Researcher: The target is a W2 domain-containing protein from Oomycota, possibly just one domain of it. What is the site like?

Modeller: It is a largely helical surface, with methionine, leucine and aromatic side chains next to charged residues and an acidic tail.

Researcher: Here is the target sequence: MQEVLASGKKGDALAAVAKDVFAKLGRPSGAVVVEAVTAAAEDVAKASANWIALTAYGELLKLALEGTDKMNQLKALYALQVFLNDHDFPKGLLEKCFMALYSLDIVEDAAFFEYKYDVDSDVPGRMKAIIQTSTWLTWLETPEDESDEEDDE

And here is the starting minibinder, 69 residues long: MEEKSEEEIEEELKEEEKENLYYIMELFVEKRIKRFAKKNKGLDPKEFDKKLKKLLRRMMKLFIRFLNQ

Backbone model:
Amino acid sequence: MQEVLASGKKGDALAAVAKDVFAKLGRPSGAVVVEAVTAAAEDVAKASANWIALTAYGELLKLALEGTDKMNQLKALYALQVFLNDHDFPKGLLEKCFMALYSLDIVEDAAFFEYKYDVDSDVPGRMKAIIQTSTWLTWLETPEDESDEEDDE
Amino acid sequence: MEEKSEEEIEEELKEEEKENLYYIMELFVEKRIKRFAKKNKGLDPKEFDKKLKKLLRRMMKLFIRFLNQ
Repeated sequence: MQEVLASGKKGDALAAVAKDVFAKLGRPSGAVVVEAVTAAAEDVAKASANWIALTAYGELLKLALEGTDKMNQLKALYALQVFLNDHDFPKGLLEKCFMALYSLDIVEDAAFFEYKYDVDSDVPGRMKAIIQTSTWLTWLETPEDESDEEDDE
Repeated sequence: MEEKSEEEIEEELKEEEKENLYYIMELFVEKRIKRFAKKNKGLDPKEFDKKLKKLLRRMMKLFIRFLNQ
């Protein structure tokens, strides 16, 4: 991962470099990818979800995570949780990142459900993470044909 | 190009965040509407419209939450 990120490229160019490296060395775990990208983009990643944009690191994240096993995607979500816990857990930021990861098809809903219901998790920051993301995770889980009108604040 | 004050840099970063958030919301809407239409294919048109309006209201409430942060 570090050699891919050291290229200084972004977007599609970064994904092209990563594709070659992954083909030769194997695809890294979801935790390794997120750890490396958030380290490389630390200032942006601790302040916003902009590091996930396709023109930034989103194409790389997609190459590494899209279509992989939901447990691999779960590892990526926990690496992000740990990163934000180490950076004062900015209000609302993890929830924004989750929305970006979902909307860009990087992480699928099955992985978010595994994350929500992993009640025995001792990964640092778990309580802050669930409190912050609970509204979005519940929204994602609620089927349109079975949903009630709920007036949550 | 002029050198930017710290205050101007912060405003530009906030604007970039807002633009990225709008783009992400657009993708989210597209994804959920496509999923909704596929799941409810063949549903009575009156029921389809009722459920679609409910989905749109739920997405609007969600987006207001994100825009106010």

How are its variants judged?

Modeller: Structures and binding changes alike come from computer prediction, not from laboratory measurement. Each variant adds mutations to the reference, the best binder so far, and is compared with it.

Researcher: What does Lys54His + Arg57Lys do?

Modeller: It is predicted to bind about as well, so the starting design remains the reference. In helix 2, His54 trades lysine's contact with target Asp148 for a hydrogen bond to target Ser147. Position 57 has no lasting contact with either side chain.

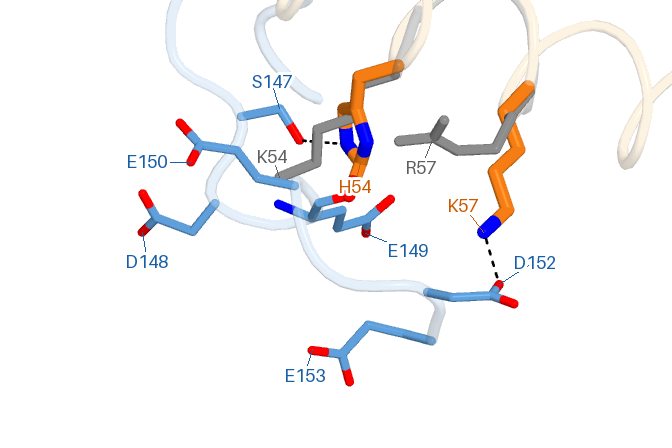
Lys54His + Arg57Lys, with old side chains gray, new ones orange and target residues, including Ser147 and Asp148, blue. Each close-up shows one of several predicted models, with close polar atoms joined by dashes; some don't hold up in repeat predictions, and the text doesn't count them.

Researcher: And Asn20Phe + Lys39Arg?

Modeller: This variant is predicted to bind better and becomes the reference. In helix 1, Phe20 gives up asparagine's hydrogen bond to target Asn50 but lies against target Ala49, Asn50, Ala53 and Ala100. Arg39 forms a salt bridge with target Glu144, which lysine only grazes. Burying small nonpolar residues and pairing charges could both help.

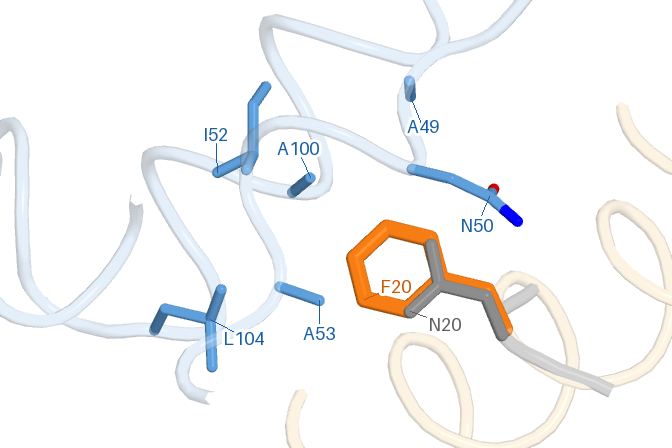
Asn20Phe beside target Ala49, Asn50, Ala53 and Ala100.

Researcher: What about Phe28Ile + Leu62Phe?

Modeller: Predicted binding is much worse. Ile28, in helix 1, keeps its neighbours and adds target Ser103. Phe62, in helix 2, reaches beyond target Trp136 and Trp139 to Met99 and Thr135. However, binder Ile24 and Leu27 lose target Leu104, suggesting that the reshaped core sits differently.

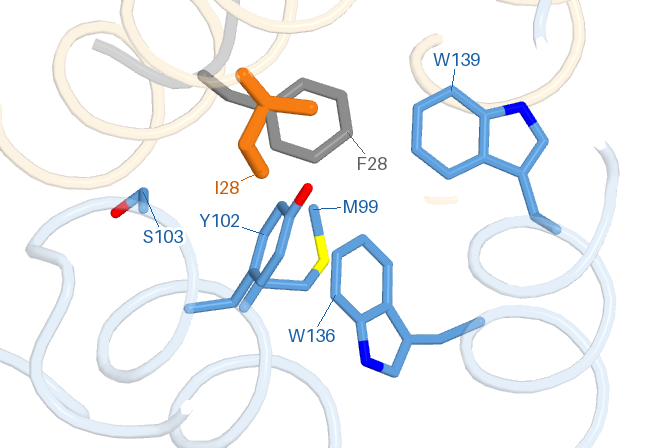
Phe28Ile among target Met99, Tyr102, Trp136 and Trp139.

Researcher: How does Tyr23Phe + Arg65Lys fare?

Modeller: It is predicted to bind worse. Either ring at 23 only brushes target Leu104. In helix 2, Lys65 still touches target Thr135 but loses arginine's salt bridge to target Glu95 and hydrogen bond to the target's Gln132 backbone. Keeping the charge does not preserve those links.

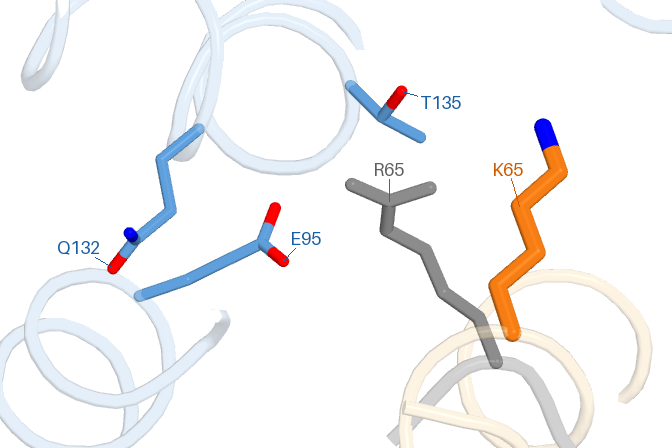
Arg65Lys with target Glu95, Gln132 and Thr135.

Researcher: And Arg58Lys + Phe63Trp, both in helix 2?

Modeller: The prediction is worse binding. Lys58 shifts its side-chain hydrogen bond from the backbone of target Trp139 to that of Pro143. Trp63 still meets target Met99, but binder Ile24 and Phe28 no longer do, perhaps displaced by the larger ring.

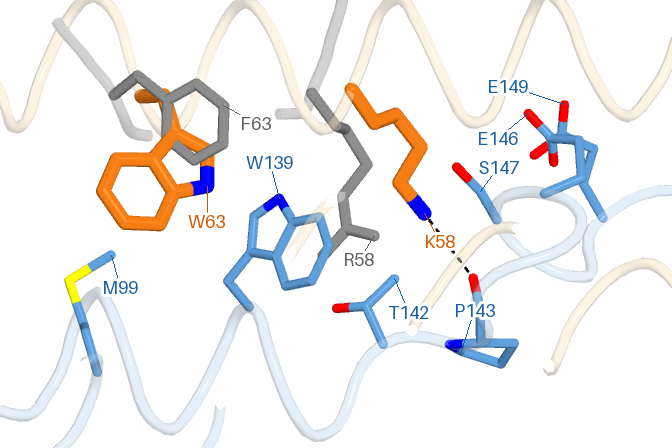
Arg58Lys + Phe63Trp with target Met99, Trp139 and Pro143.

Researcher: What happens with Phe20Met + Gln69Glu?

Modeller: It is predicted to bind worse. Met20 gains target Ile52 but loses Ala100. At the binder's end, Gln69's hydrogen bond to target Glu95 gives way to two neighbouring negative charges, which probably repel.

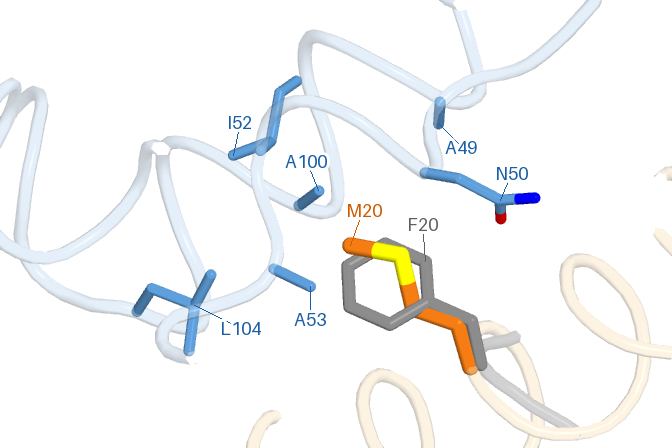
Phe20Met near target Asn50, Ile52 and Ala100.

Researcher: What about Tyr22Ile + Arg65Tyr?

Modeller: Better binding is predicted, and both mutations enter the reference. Tyr65 replaces the salt bridge to target Glu95 with a hydrogen bond and packing, and keeps target Thr135. A ring with a polar tip may suit that spot. Position 22, in helix 1, makes no persistent contact, though it could contribute indirectly.

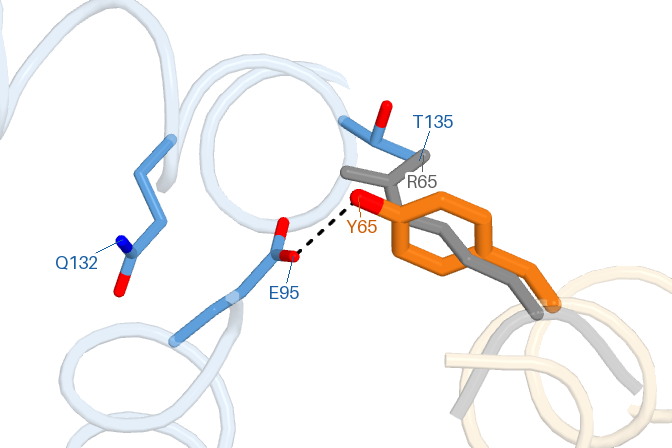
Arg65Tyr beside target Glu95, Gln132 and Thr135.

Researcher: And Glu17Trp + Arg32Phe, both in helix 1?

Modeller: That pair is predicted to bind much worse. Trp17 touches target Ala49 and Lys96 but lacks glutamate's salt bridge to the latter. Phe32 rests against target Tyr102, Trp139 and Glu144, yet cannot supply arginine's hydrogen bond to Tyr102 or salt bridge to Glu144. Nonpolar bulk seems a poor substitute here.

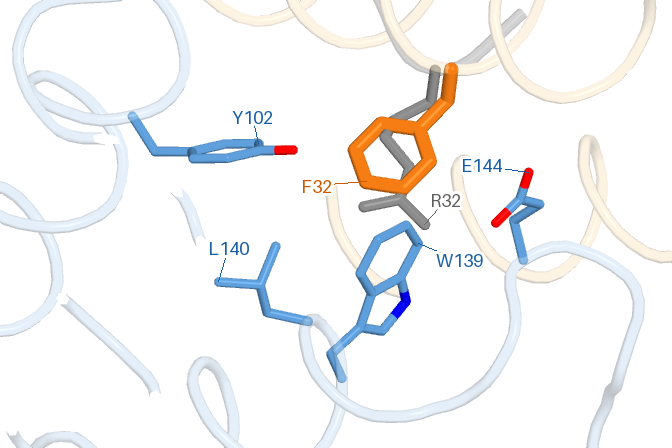
Arg32Phe with target Tyr102, Trp139 and Glu144.

Researcher: How about Glu17Asp + Phe66His?

Modeller: Binding is predicted to be far worse. Asp17 hydrogen-bonds to target Asn50 instead of pairing with Lys96. In helix 2, His66 loses phenylalanine's contacts with target Lys96 and Trp136, and binder Tyr65 lets go of target Glu95. Histidine may be too polar for this patch.

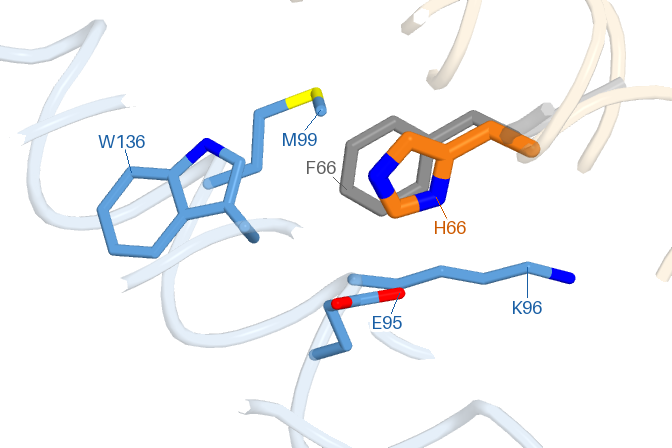
Phe66His among target Glu95, Lys96, Met99 and Trp136.

Researcher: What does Tyr65Asn + Phe66Trp do?

Modeller: It too is predicted to bind much worse. The short Asn65 loses target Glu95 and scarcely reaches Thr135. Trp66 retains target Lys96 and Met99 but loses Glu95 and Trp136, so the bigger ring apparently fits less well.

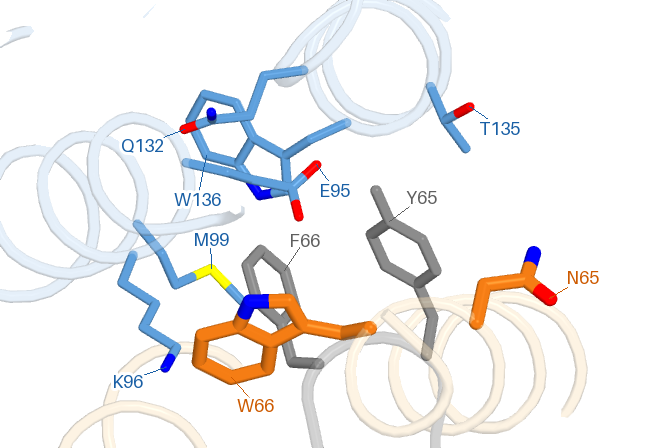
Tyr65Asn + Phe66Trp with target Glu95, Met99, Thr135 and Trp136.

Researcher: And Leu62Phe + Gln69Asp?

Modeller: The prediction is far worse binding. Phe62 again adds target Met99 and Thr135, while binder Phe66 loses target Trp136, possibly through crowding. Asp69 puts a negative charge beside target Glu95 where glutamine makes a hydrogen bond. Either mutation could be responsible.

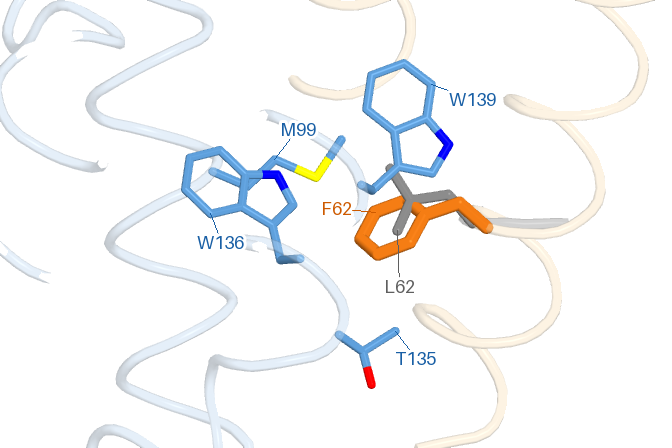
Leu62Phe against target Met99, Thr135, Trp136 and Trp139.

Researcher: What about Lys51Asp + Leu62Ile?

Modeller: This variant is predicted to bind worse. In helix 2, Asp51 stays beside target Asp145 but forfeits lysine's salt bridge. Ile62 keeps target Trp139 and loses Trp136, perhaps because it branches closer to the backbone than leucine.

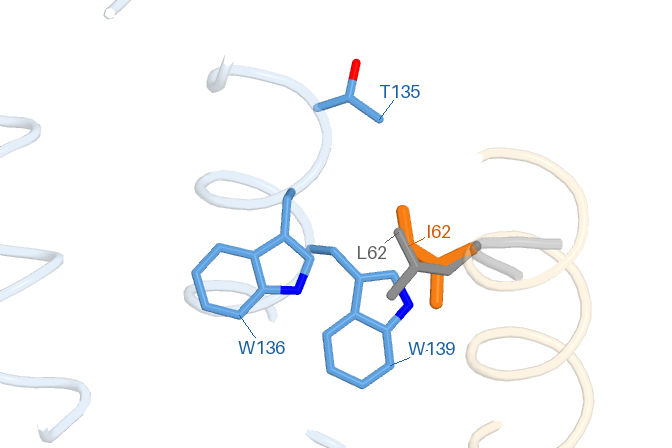
Leu62Ile with target Thr135, Trp136 and Trp139.

Researcher: How does Leu21Glu + Phe36Asp, in helix 1, compare?

Modeller: It is predicted to bind much worse. Glu21 turns leucine's contact with target Lys96 into a salt bridge, but binder Glu17 loses its own bridge to that lysine. Asp36 brings a like charge near target Glu144, which phenylalanine only skims, and binder Arg32 loses its hydrogen bond to target Tyr102.

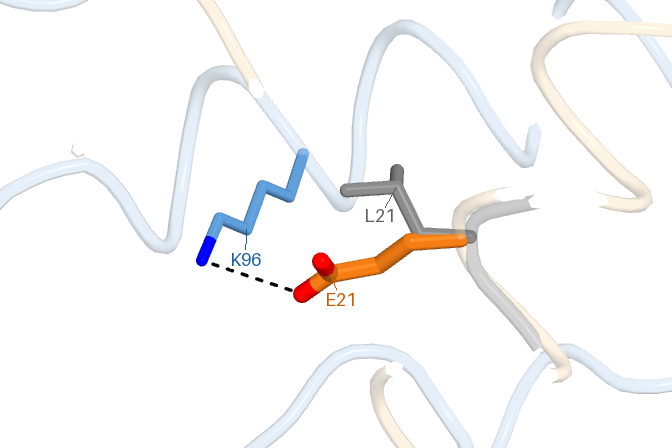
Leu21Glu beside target Lys96.

Researcher: And Phe20Arg + Arg58Lys?

Modeller: Far worse binding is predicted. Arg20 keeps only target Asn50, leaving the alanines that phenylalanine covers, presumably poor partners for a charge. Lys58 loses target Thr142 and, again, the side-chain hydrogen bond to the target's Trp139 backbone.

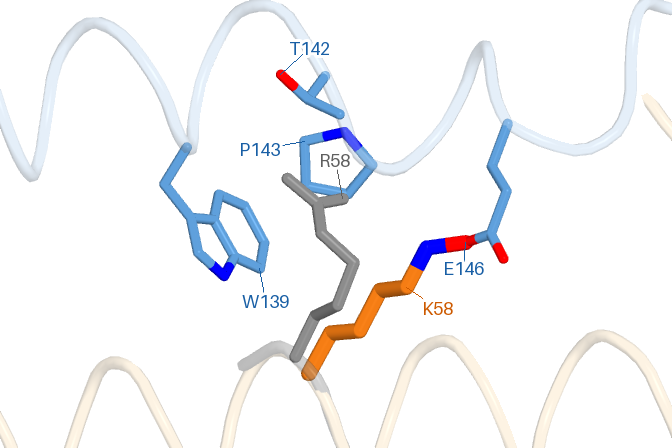
Arg58Lys near target Trp139, Thr142 and Pro143.

Researcher: What happens with Arg32Trp + Leu62Met?

Modeller: It is predicted to bind worse. Met62 touches the same target tryptophans as leucine. Trp32 preserves the hydrogen bond to target Tyr102 but not the salt bridge to Glu144, and binder Arg35 loses its bridges to target Asp109 and Glu144. Lost charge pairing is a plausible cause.

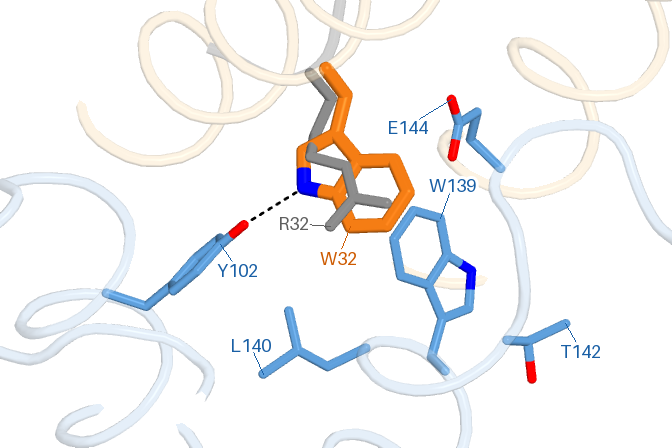
Arg32Trp with target Tyr102, Trp139 and Glu144.

Researcher: What about Glu17Ala + Phe66Met?

Modeller: It is predicted to bind better and becomes the reference. Ala17 gives up the salt bridge to target Lys96 and hardly meets the target. Met66 also leaves Lys96 but keeps target Glu95, Met99 and Trp136. The contacts do not explain the gain; alanine's preference for helices or methionine's flexibility might.

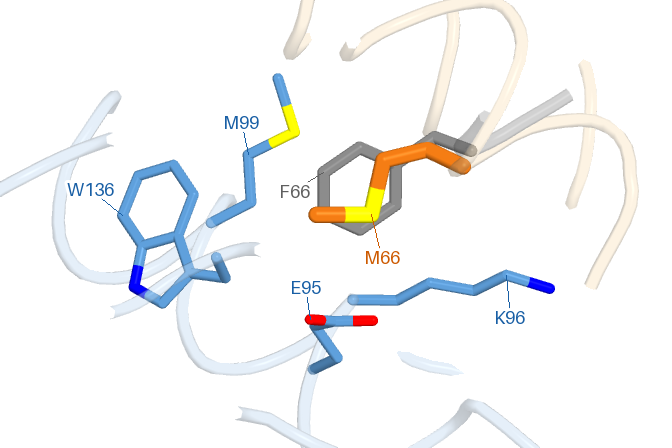
Phe66Met among target Glu95, Lys96, Met99 and Trp136.

Researcher: And Leu21Glu + Arg58Trp?

Modeller: Predicted binding is much worse, although Glu21 again pairs with target Lys96. Trp58 lies against target Trp139 without arginine's side-chain hydrogen bond, and binder Phe28 and Arg32 both lose that tryptophan. The disturbance appears to spread across both helices.

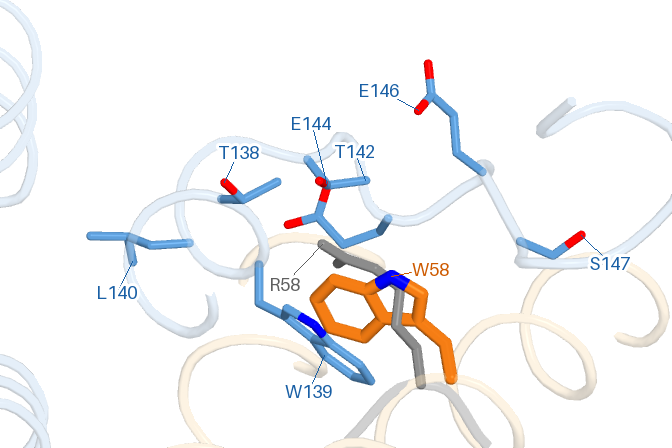
Arg58Trp beside target Trp139, Thr142 and Ser147.

Researcher: What does Asn40Tyr + Lys54Arg do?

Modeller: Predicted binding is essentially unchanged, so the reference stays. In helix 1, Tyr40 hydrogen-bonds to target Asp145, where asparagine has no stable partner. Arg54 firms up a faint contact with target Glu149. Extra contacts on this possibly mobile tail may be worth little.

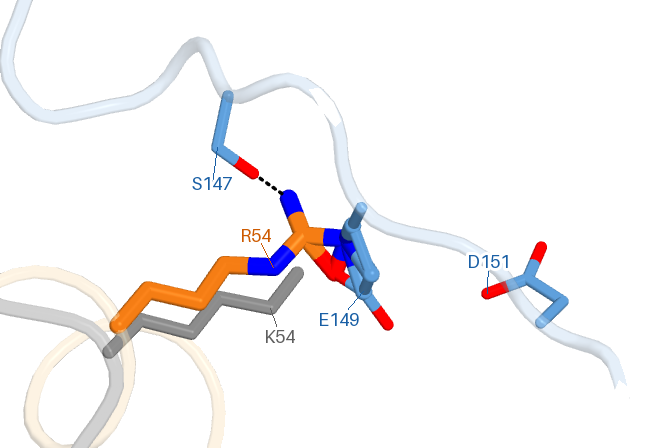
Lys54Arg with target Ser147, Glu149 and Asp151.

Researcher: How about Phe28Leu + Leu62Val?

Modeller: It is predicted to bind about equally well and is not carried forward. Leu28 keeps all of phenylalanine's partners, while the shorter Val62 retains target Trp139 and loses Trp136. Binder Leu21 and Met25 now reach target Met99, which may compensate.

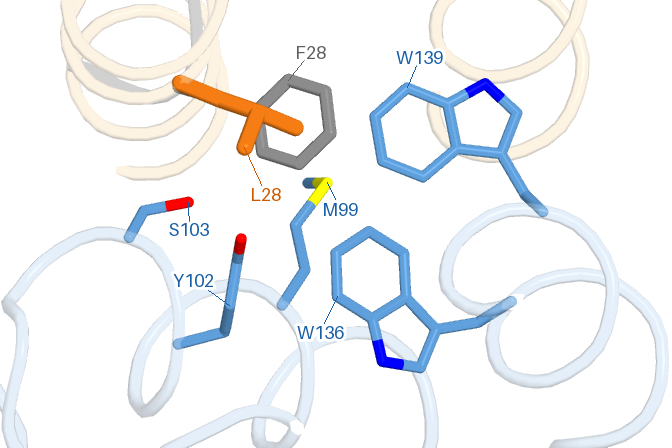
Phe28Leu among target Met99, Tyr102, Trp136 and Trp139.

Researcher: Which design is best overall?

Modeller: The one carrying Glu17Ala + Asn20Phe + Tyr22Ile + Lys39Arg + Arg65Tyr + Phe66Met. It is predicted to bind far better than the start, with a confidently modelled interface.

Its sequence is: MEEKSEEEIEEELKEEAKEFLIYIMELFVEKRIKRFAKRNKGLDPKEFDKKLKKLLRRMMKLFIYMLNQ

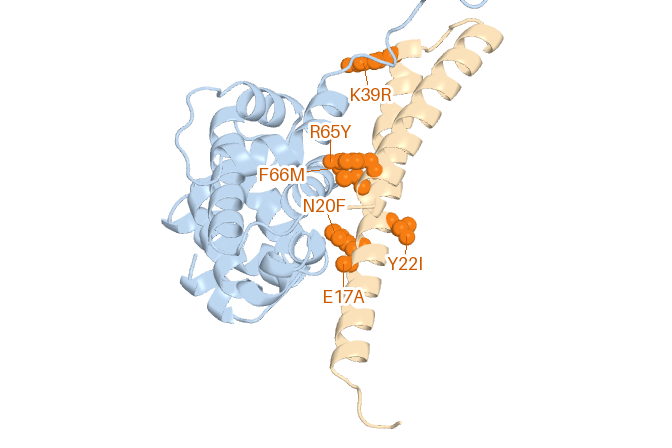
The final complex, with the target pale blue, the binder pale orange and side chains that differ from the start as orange spheres.

Researcher: So what does this target want from a binder?

Modeller: The mutations come in pairs, so lessons about single positions are inferences. The predictions favor a nonpolar core, with binder Ile24, Phe28, Leu62 and Met66 covering the patch around target Met99, Trp136 and Trp139. Leucine at 28 is tolerated together with valine at 62. At the edges, they favor phenylalanine at 20 over the target's alanines, and tyrosine at 65 and neutral glutamine at 69 hydrogen-bonding to target Glu95.

They also favor keeping arginine at 32, for target Tyr102 and Glu144, and at 58, for the target's Trp139 backbone. Binder Lys31 and Arg35 complete the charged rim against target Asp105 and Asp109.

The predictions argue against acidic side chains at binder positions 36, 51 and 69, which face target acids, and against glutamate at 21 despite its salt bridge. Variants with added ring bulk at 62, 63 or 66, or histidine at 66, also fare worse. A new contact seems to be worth little if it unsettles the packing around it.